Biochemist: The target is FabZ, the 3-hydroxyacyl-[acyl-carrier-protein] dehydratase of Legionella pneumophila, and the binder is a 74-residue minibinder.

Target: MNESIDINQIFTLLPHRYPFILVDRVIDYKVMEYLIAIKNVTINENFFTGHFPGNPIMPGVLMLEALAQACAILASLSRQPKEGHEFLHYFAGIDNARFKQVVTPGDQLRLEVRLAGQKRDFWRMHGEAYIGDKLACSADLLSAAKEIKK

Starting binder: GREKEIRVKADTDDIFLAFFMYFDLLEVGVEEIKRLFPESPNKLYVVGRDAEGNDFTLEVTREGDYYRFRLRFS

Backbone model:
Amino acid sequence: MNESIDINQIFTLLPHRYPFILVDRVIDYKVMEYLIAIKNVTINENFFTGHFPGNPIMPGVLMLEALAQACAILASLSRQPKEGHEFLHYFAGIDNARFKQVVTPGDQLRLEVRLAGQKRDFWRMHGEAYIGDKLACSADLLSAAKEIKK
Amino acid sequence: GREKEIRVKADTDDIFLAFFMYFDLLEVGVEEIKRLFPESPNKLYVVGRDAEGNDFTLEVTREGDYYRFRLRFS
Repeated sequence: MNESIDINQIFTLLPHRYPFILVDRVIDYKVMEYLIAIKNVTINENFFTGHFPGNPIMPGVLMLEALAQACAILASLSRQPKEGHEFLHYFAGIDNARFKQVVTPGDQLRLEVRLAGQKRDFWRMHGEAYIGDKLACSADLLSAAKEIKK
Repeated sequence: GREKEIRVKADTDDIFLAFFMYFDLLEVGVEEIKRLFPESPNKLYVVGRDAEGNDFTLEVTREGDYYRFRLRFS
């Protein structure tokens, strides 16, 4: 079990900020292998505006974004750019995403991602989001990281 | 019918983020997304299945200050 990573350190690993960041804390990881993170879903999330009146439900596709952010953190932890350079991370695709549970205020998402393959600039990962022991979302995620000079 | 279309004002240049934030305005429950990928810097393509088992495609296109979402059932 590795160290936890708080939100301040996450800010150094992801460009996402309020209200688009969907990872609160990393609770375990092993570089080039896996990462486990959490997102606490509260009634104050901006995505509940209009979704739905009197019945707040987290949009299923935002679970995919949360998994993608967890994958980006793992990739950032696993590969350091050269001095004076940075990695530009971007999505290349999502395959086989399935949605199995409704997520509501008071739920904590556990975001489990693992590296499935890495070639050149491309990272394939598998992600699963849980509420307790129940699978809420699963997907295969493909991203790219391109090293560029600052 | 068999098509739905919306336009949303672009508050981000990130087309994936626009998809994640505004897809629910189409009011389609989703069972599966088979593939989601960028066809070009300004176009995202999605193939999926709704909660009733119907296959659909979605195109998200950046058009000036707006994103156009066009969903078609097959």

What is the site like?

Structural biologist: It combines a largely hydrophobic patch around the target's V61 and L64, nearby loops, and a strand running from F91 to F99. The binder's first helix covers the patch, and its second strand pairs with the target's strand. Every structure, and every gain, loss or lack of change in affinity, is a computed estimate rather than a measurement. Each design is compared with the reference, the best so far.

Biochemist: What do the binder replacements F20R and L36I do?

Structural biologist: Predicted binding is much weaker, with no reliable pose. The binder's F20 sits against the target's V61, L64, E65, F91 and I94, while L36 touches I94. Burying a charge in that mostly nonpolar pocket is probably costly.

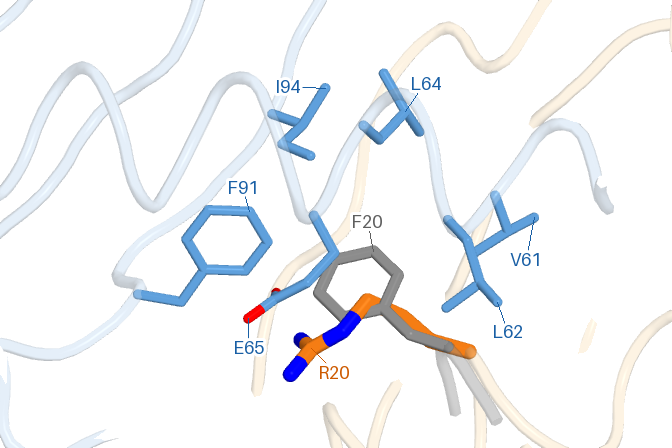
F20R beside target V61, L64, E65, F91 and I94, with the old side chain gray, the new one orange and target residues blue. In every panel, a dashed line is a polar contact in that particular model; the text counts only contacts that most of the models share.

Biochemist: And F20W with P38I?

Structural biologist: Predicted affinity decreases sharply. W20 hydrogen-bonds to the target's E65 and touches its F20 and L62, but gives up V61, L64, F91 and I94, suggesting the larger ring fits poorly. I38 gains contact with target F91 and a backbone bond to A92, without rescuing the pair.

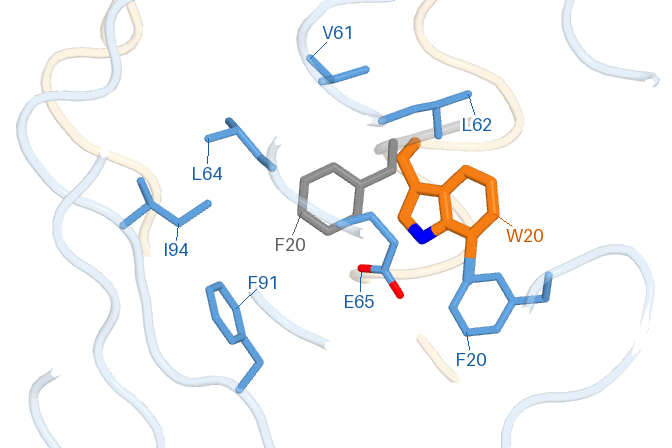
F20W with target F20, L62, E65 and neighboring residues.

Biochemist: How about E32M and L36V?

Structural biologist: The predicted effect is neutral. M32 trades a salt bridge with the target's R98 for packing against it, and V36 keeps leucine's backbone bond and packing with target I94.

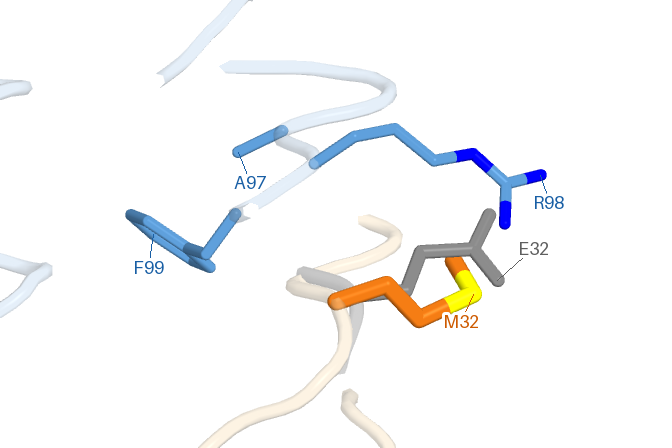
E32M near target A97, R98 and F99.

Biochemist: And L36V alone?

Structural biologist: Predicted affinity is essentially unchanged. The shorter side chain still reaches the target's I94, although the binder's F19 slips off target V61. By comparison, E32M apparently made little difference too.

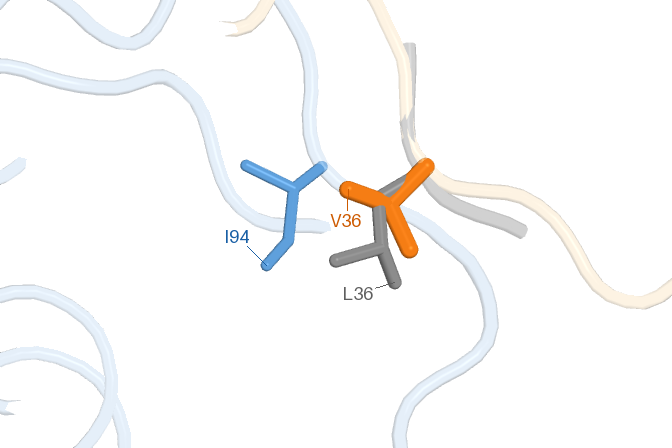
L36V beside target I94.

Biochemist: What about F19Y with F20Y?

Structural biologist: They are expected to reduce affinity greatly, and the pose becomes uncertain. Both original rings touch the target's V61, and added hydroxyls may shed water there without finding partners.

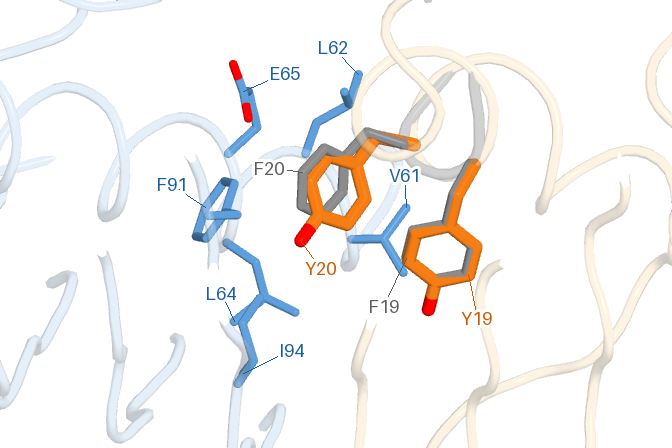
F19Y and F20Y overlaid on the earlier pose, near target V61, L64 and I94.

Biochemist: E32N together with L36I?

Structural biologist: Predicted binding is weaker. I36 preserves the contacts with target I94, but N32 only packs against R98, and the binder's E31 loses its backbone bond to target F99. Since methionine was tolerated without the salt bridge, poorer strand pairing is the likelier explanation.

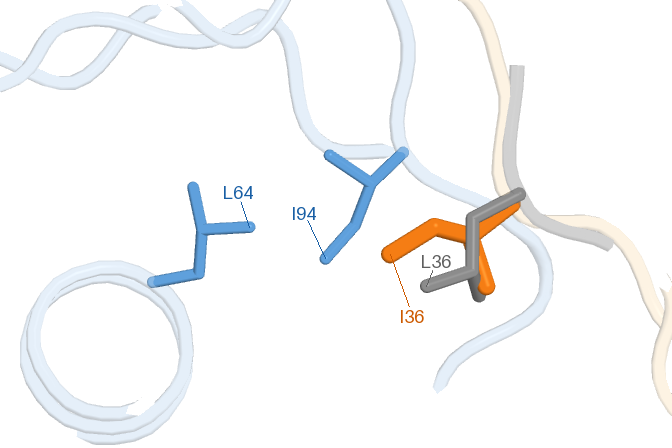
L36I near target L64 and I94.

Biochemist: What happens with F16Y and I33M?

Structural biologist: The predicted effect is strongly negative. Y16 adds a hydrogen bond to the backbone of target F91, but M33 moves from target F99 to V61 and loses its backbone bond to N96. The binder's E31 also lets go of F99, and its F20 of I94. Isoleucine, which favors strands, may help hold this edge in place.

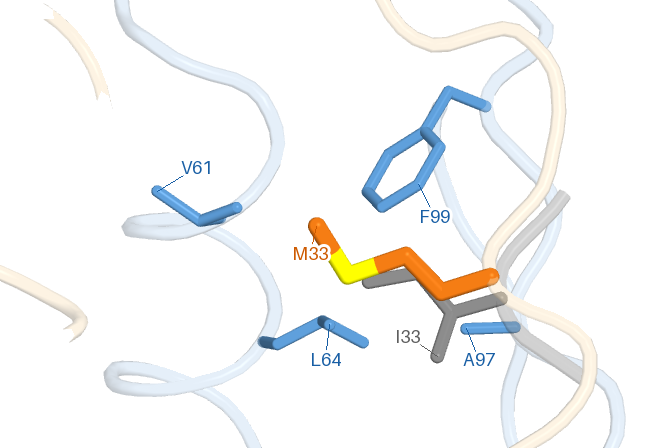
I33M among target V61, L64, A97 and F99.

Biochemist: And F20Q, M21P and K34E?

Structural biologist: Predicted affinity falls steeply, and no dependable pose emerges. Glutamine removes the pocket's ring, while proline could break the helix where M21 touched the target's F20. K34 bonded to target N96 through its backbone, so the role of that charge reversal is unclear.

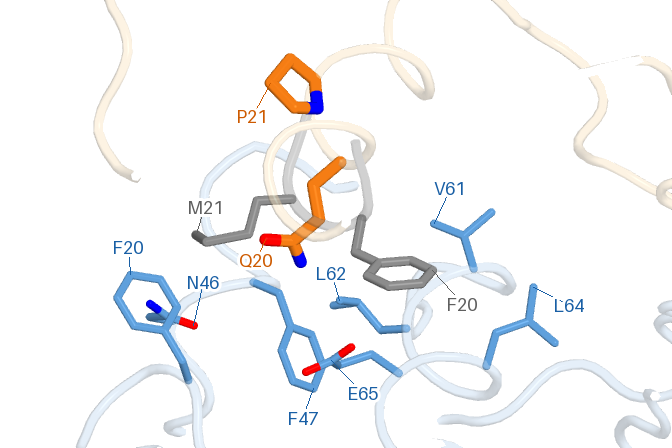
F20Q and M21P overlaid on the earlier pose, near target F20, V61, L64 and E65.

Biochemist: What of E32L, R35Y and F37Q?

Structural biologist: Binding is predicted to be far weaker. L32 exchanges the salt bridge for packing on the target's N96 and R98. Position 35 only grazes target I94 and D95 either way, and Q37 loses a faint contact with A92 and G93. These small shifts don't explain so large a drop.

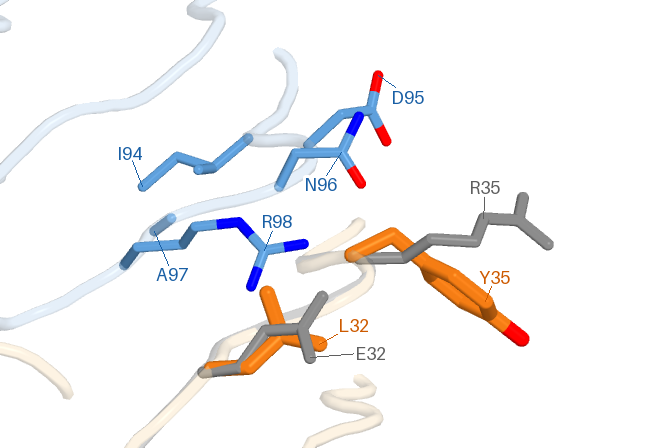
E32L and R35Y along target I94 to R98.

Biochemist: E31D with L36H?

Structural biologist: Predicted affinity decreases greatly, with no trustworthy pose. Both original residues form backbone bonds, to the target's F99 and I94 respectively. Aspartate tends to suit strands poorly, and histidine puts a polar ring where leucine met I94, so either could contribute.

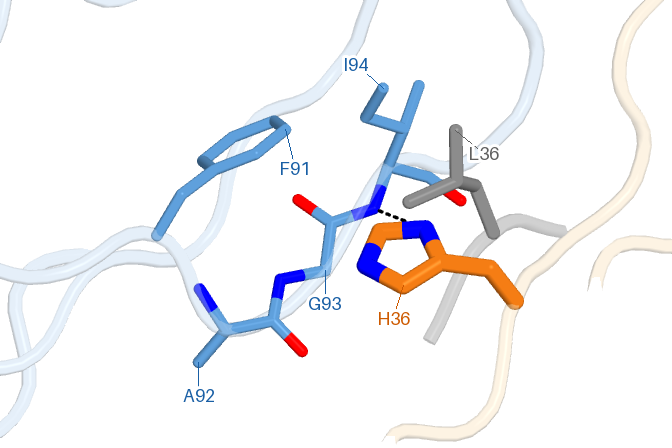
L36H near target F91 to I94.

Biochemist: How do F16I and E32R fare?

Structural biologist: The pair is expected to reduce affinity severely, and the binder cannot be placed confidently. I16 removes the ring resting on the target's F91, and R32 may repel its R98, formerly a salt-bridge partner.

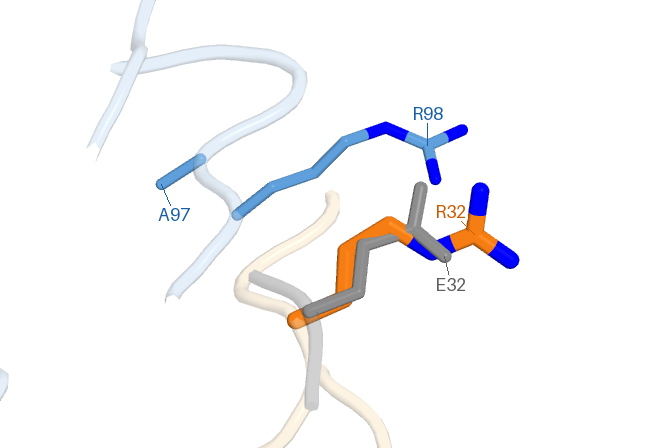
E32R beside target A97 and R98.

Biochemist: What about D24H, K34S and L36V?

Structural biologist: Predicted binding is stronger, making this the reference. H24 loses aspartate's hydrogen bond to the target's H51 but still packs on H51 and P59, and S34 and V36 retain their backbone bonds. The binder's F16 now reaches target G93, and its M21 reaches L62, so the helix may seat better. L36V alone was neutral, which points toward the other replacements without separating them.

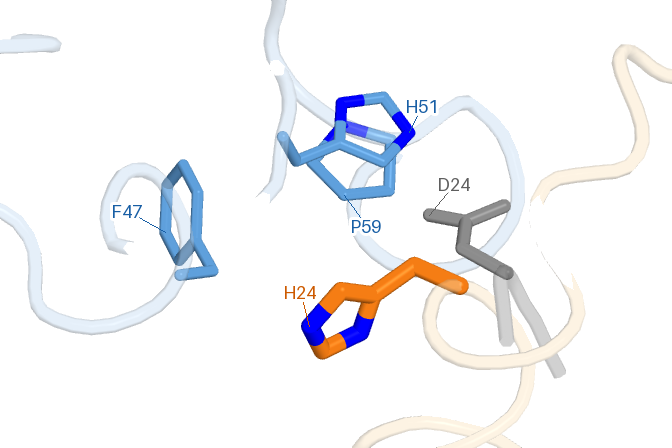
D24H near target F47, H51 and P59.

Biochemist: From there, F16L, V36L and P38M?

Structural biologist: The predicted effect is negative. F16 covered the target's F91, A92 and G93, whereas L16 reaches only F91, and the binder's M21 leaves target L62. L36 keeps valine's contacts and M38 only brushes the target, so the lost ring is a plausible cause.

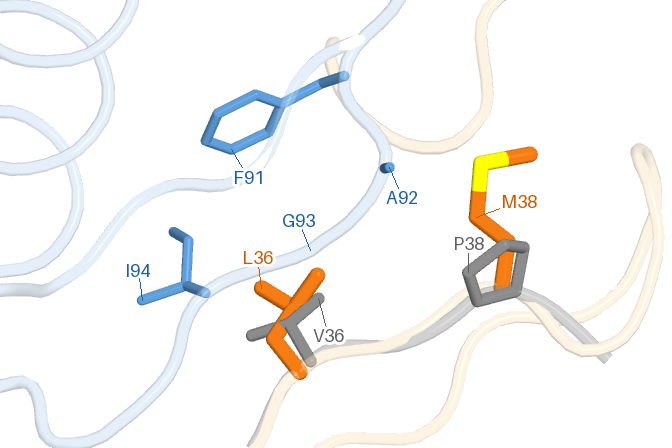
V36L and P38M along target F91 to I94.

Biochemist: And L17E by itself?

Structural biologist: Predicted affinity stays about level. The binder gives up packing on the target's F20 and brings a negative charge near its E65. Both look unfavorable, so the contacts don't explain the tolerance.

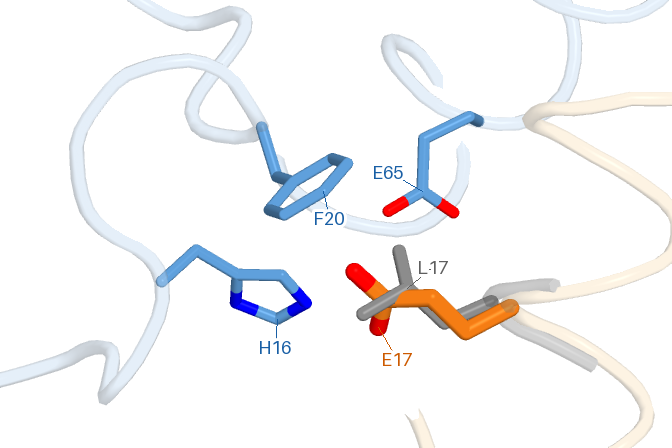
L17E among target H16, F20 and E65.

Biochemist: F20E, F23Q and P38L?

Structural biologist: Predicted binding is much weaker, without a convincing pose. Two rings that packed on the target's V61 give way to polar groups, and E20 would face target E65, probably adding repulsion. P38 had little contact to lose.

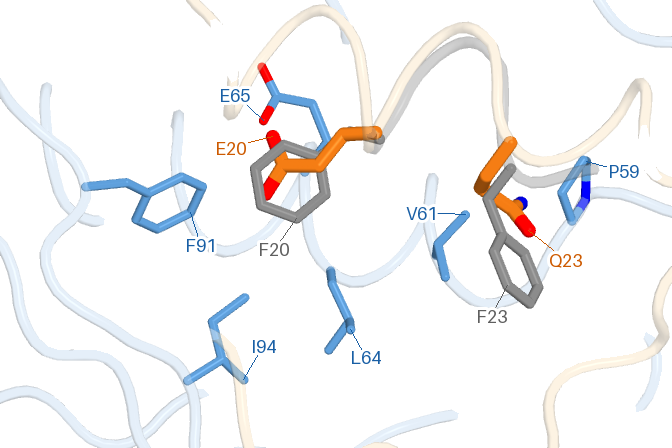
F20E and F23Q near target P59, V61, L64 and E65.

Biochemist: What does E31Q do?

Structural biologist: No real change in affinity is predicted. Glutamine keeps the backbone bond to the target's F99, so the charge seems dispensable.

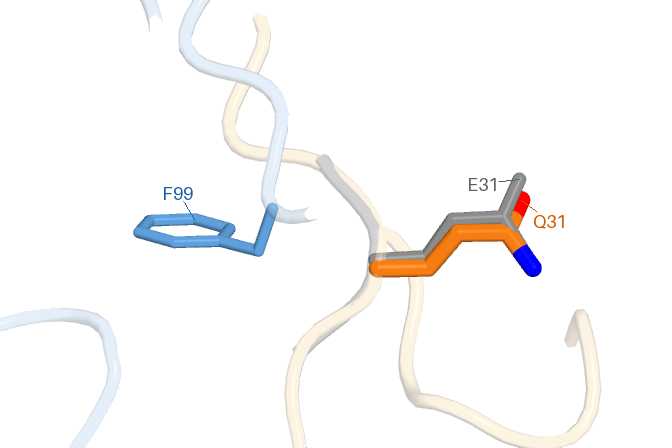
E31Q beside target F99.

Biochemist: And M21R?

Structural biologist: It is expected to enhance affinity, and it joins the reference. R21 still packs on the target's F20 but no longer on L62, while the binder's L17 loses target F20 and the binder's F20 loses V61. These losses don't account for the gain. Attraction to the target's nearby E65 is conceivable, though no salt bridge appears.

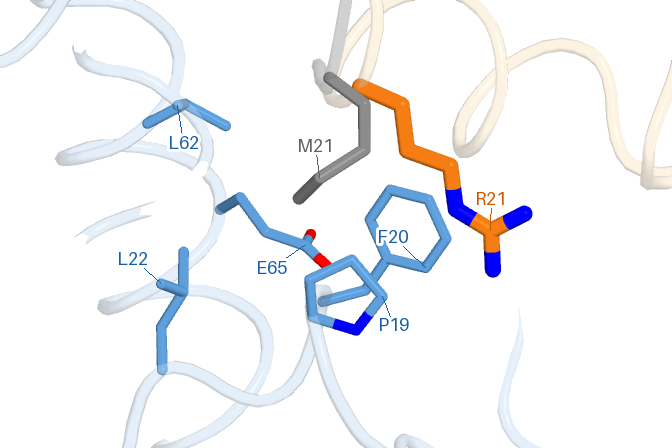
M21R near target F20, L62 and E65.

Biochemist: What about L17E with F37R?

Structural biologist: Predicted affinity increases, and both are carried forward. F37 had no stable contact, whereas R37 forms a salt bridge with the target's D95 and a hydrogen bond to its I94 backbone. L17 only grazed target H16 and E65; E17 hydrogen-bonds to H16 while remaining near E65's like charge. The binder's F20 loses target F91. L17E was neutral before, hinting that R37 drives the gain, but that design lacked R21 and the H16 bond.

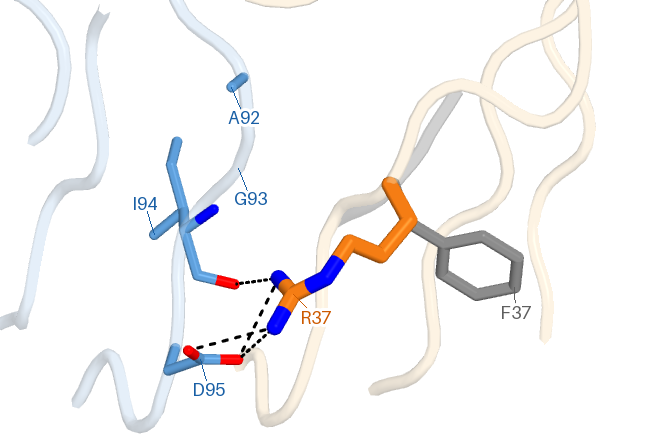
F37R alongside target A92, G93, I94 and D95.

Biochemist: Which design is best overall?

Structural biologist: That one, carrying L17E, M21R, D24H, K34S, L36V and F37R. Its predicted binding is far stronger than the starting binder's, with a confidently modelled interface.

Sequence: GREKEIRVKADTDDIFEAFFRYFHLLEVGVEEISRVRPESPNKLYVVGRDAEGNDFTLEVTREGDYYRFRLRFS

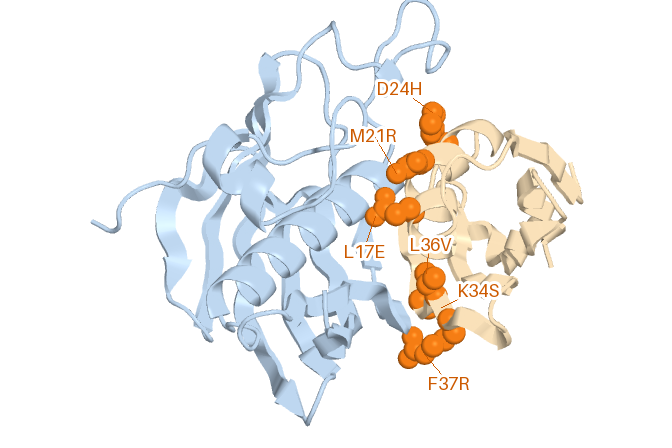
The final complex, with the target pale blue, the binder pale orange and side chains that differ from the start as orange spheres.

Biochemist: So what does this target want from a binder?

Structural biologist: The predictions favor a helix carrying phenylalanines: F20 against the target's L64, E65, A68 and I94, F16 over its F91 to I94, and F19 and F23 on its V61. Beside it, they favor a strand paired through binder positions 31, 33, 34 and 36, with isoleucine at 33 and valine or leucine at 36. Around that core, they favor R21 by target F20 and, less separably, H24 against target H51 and R37 facing target D95.

They argue against polar, charged or larger residues at binder position 20, losing the ring at 16, proline within the helix, positive charge opposite target R98, and anything that loosens the strand pairing. Those warnings come from combined replacements, so individual blame remains uncertain.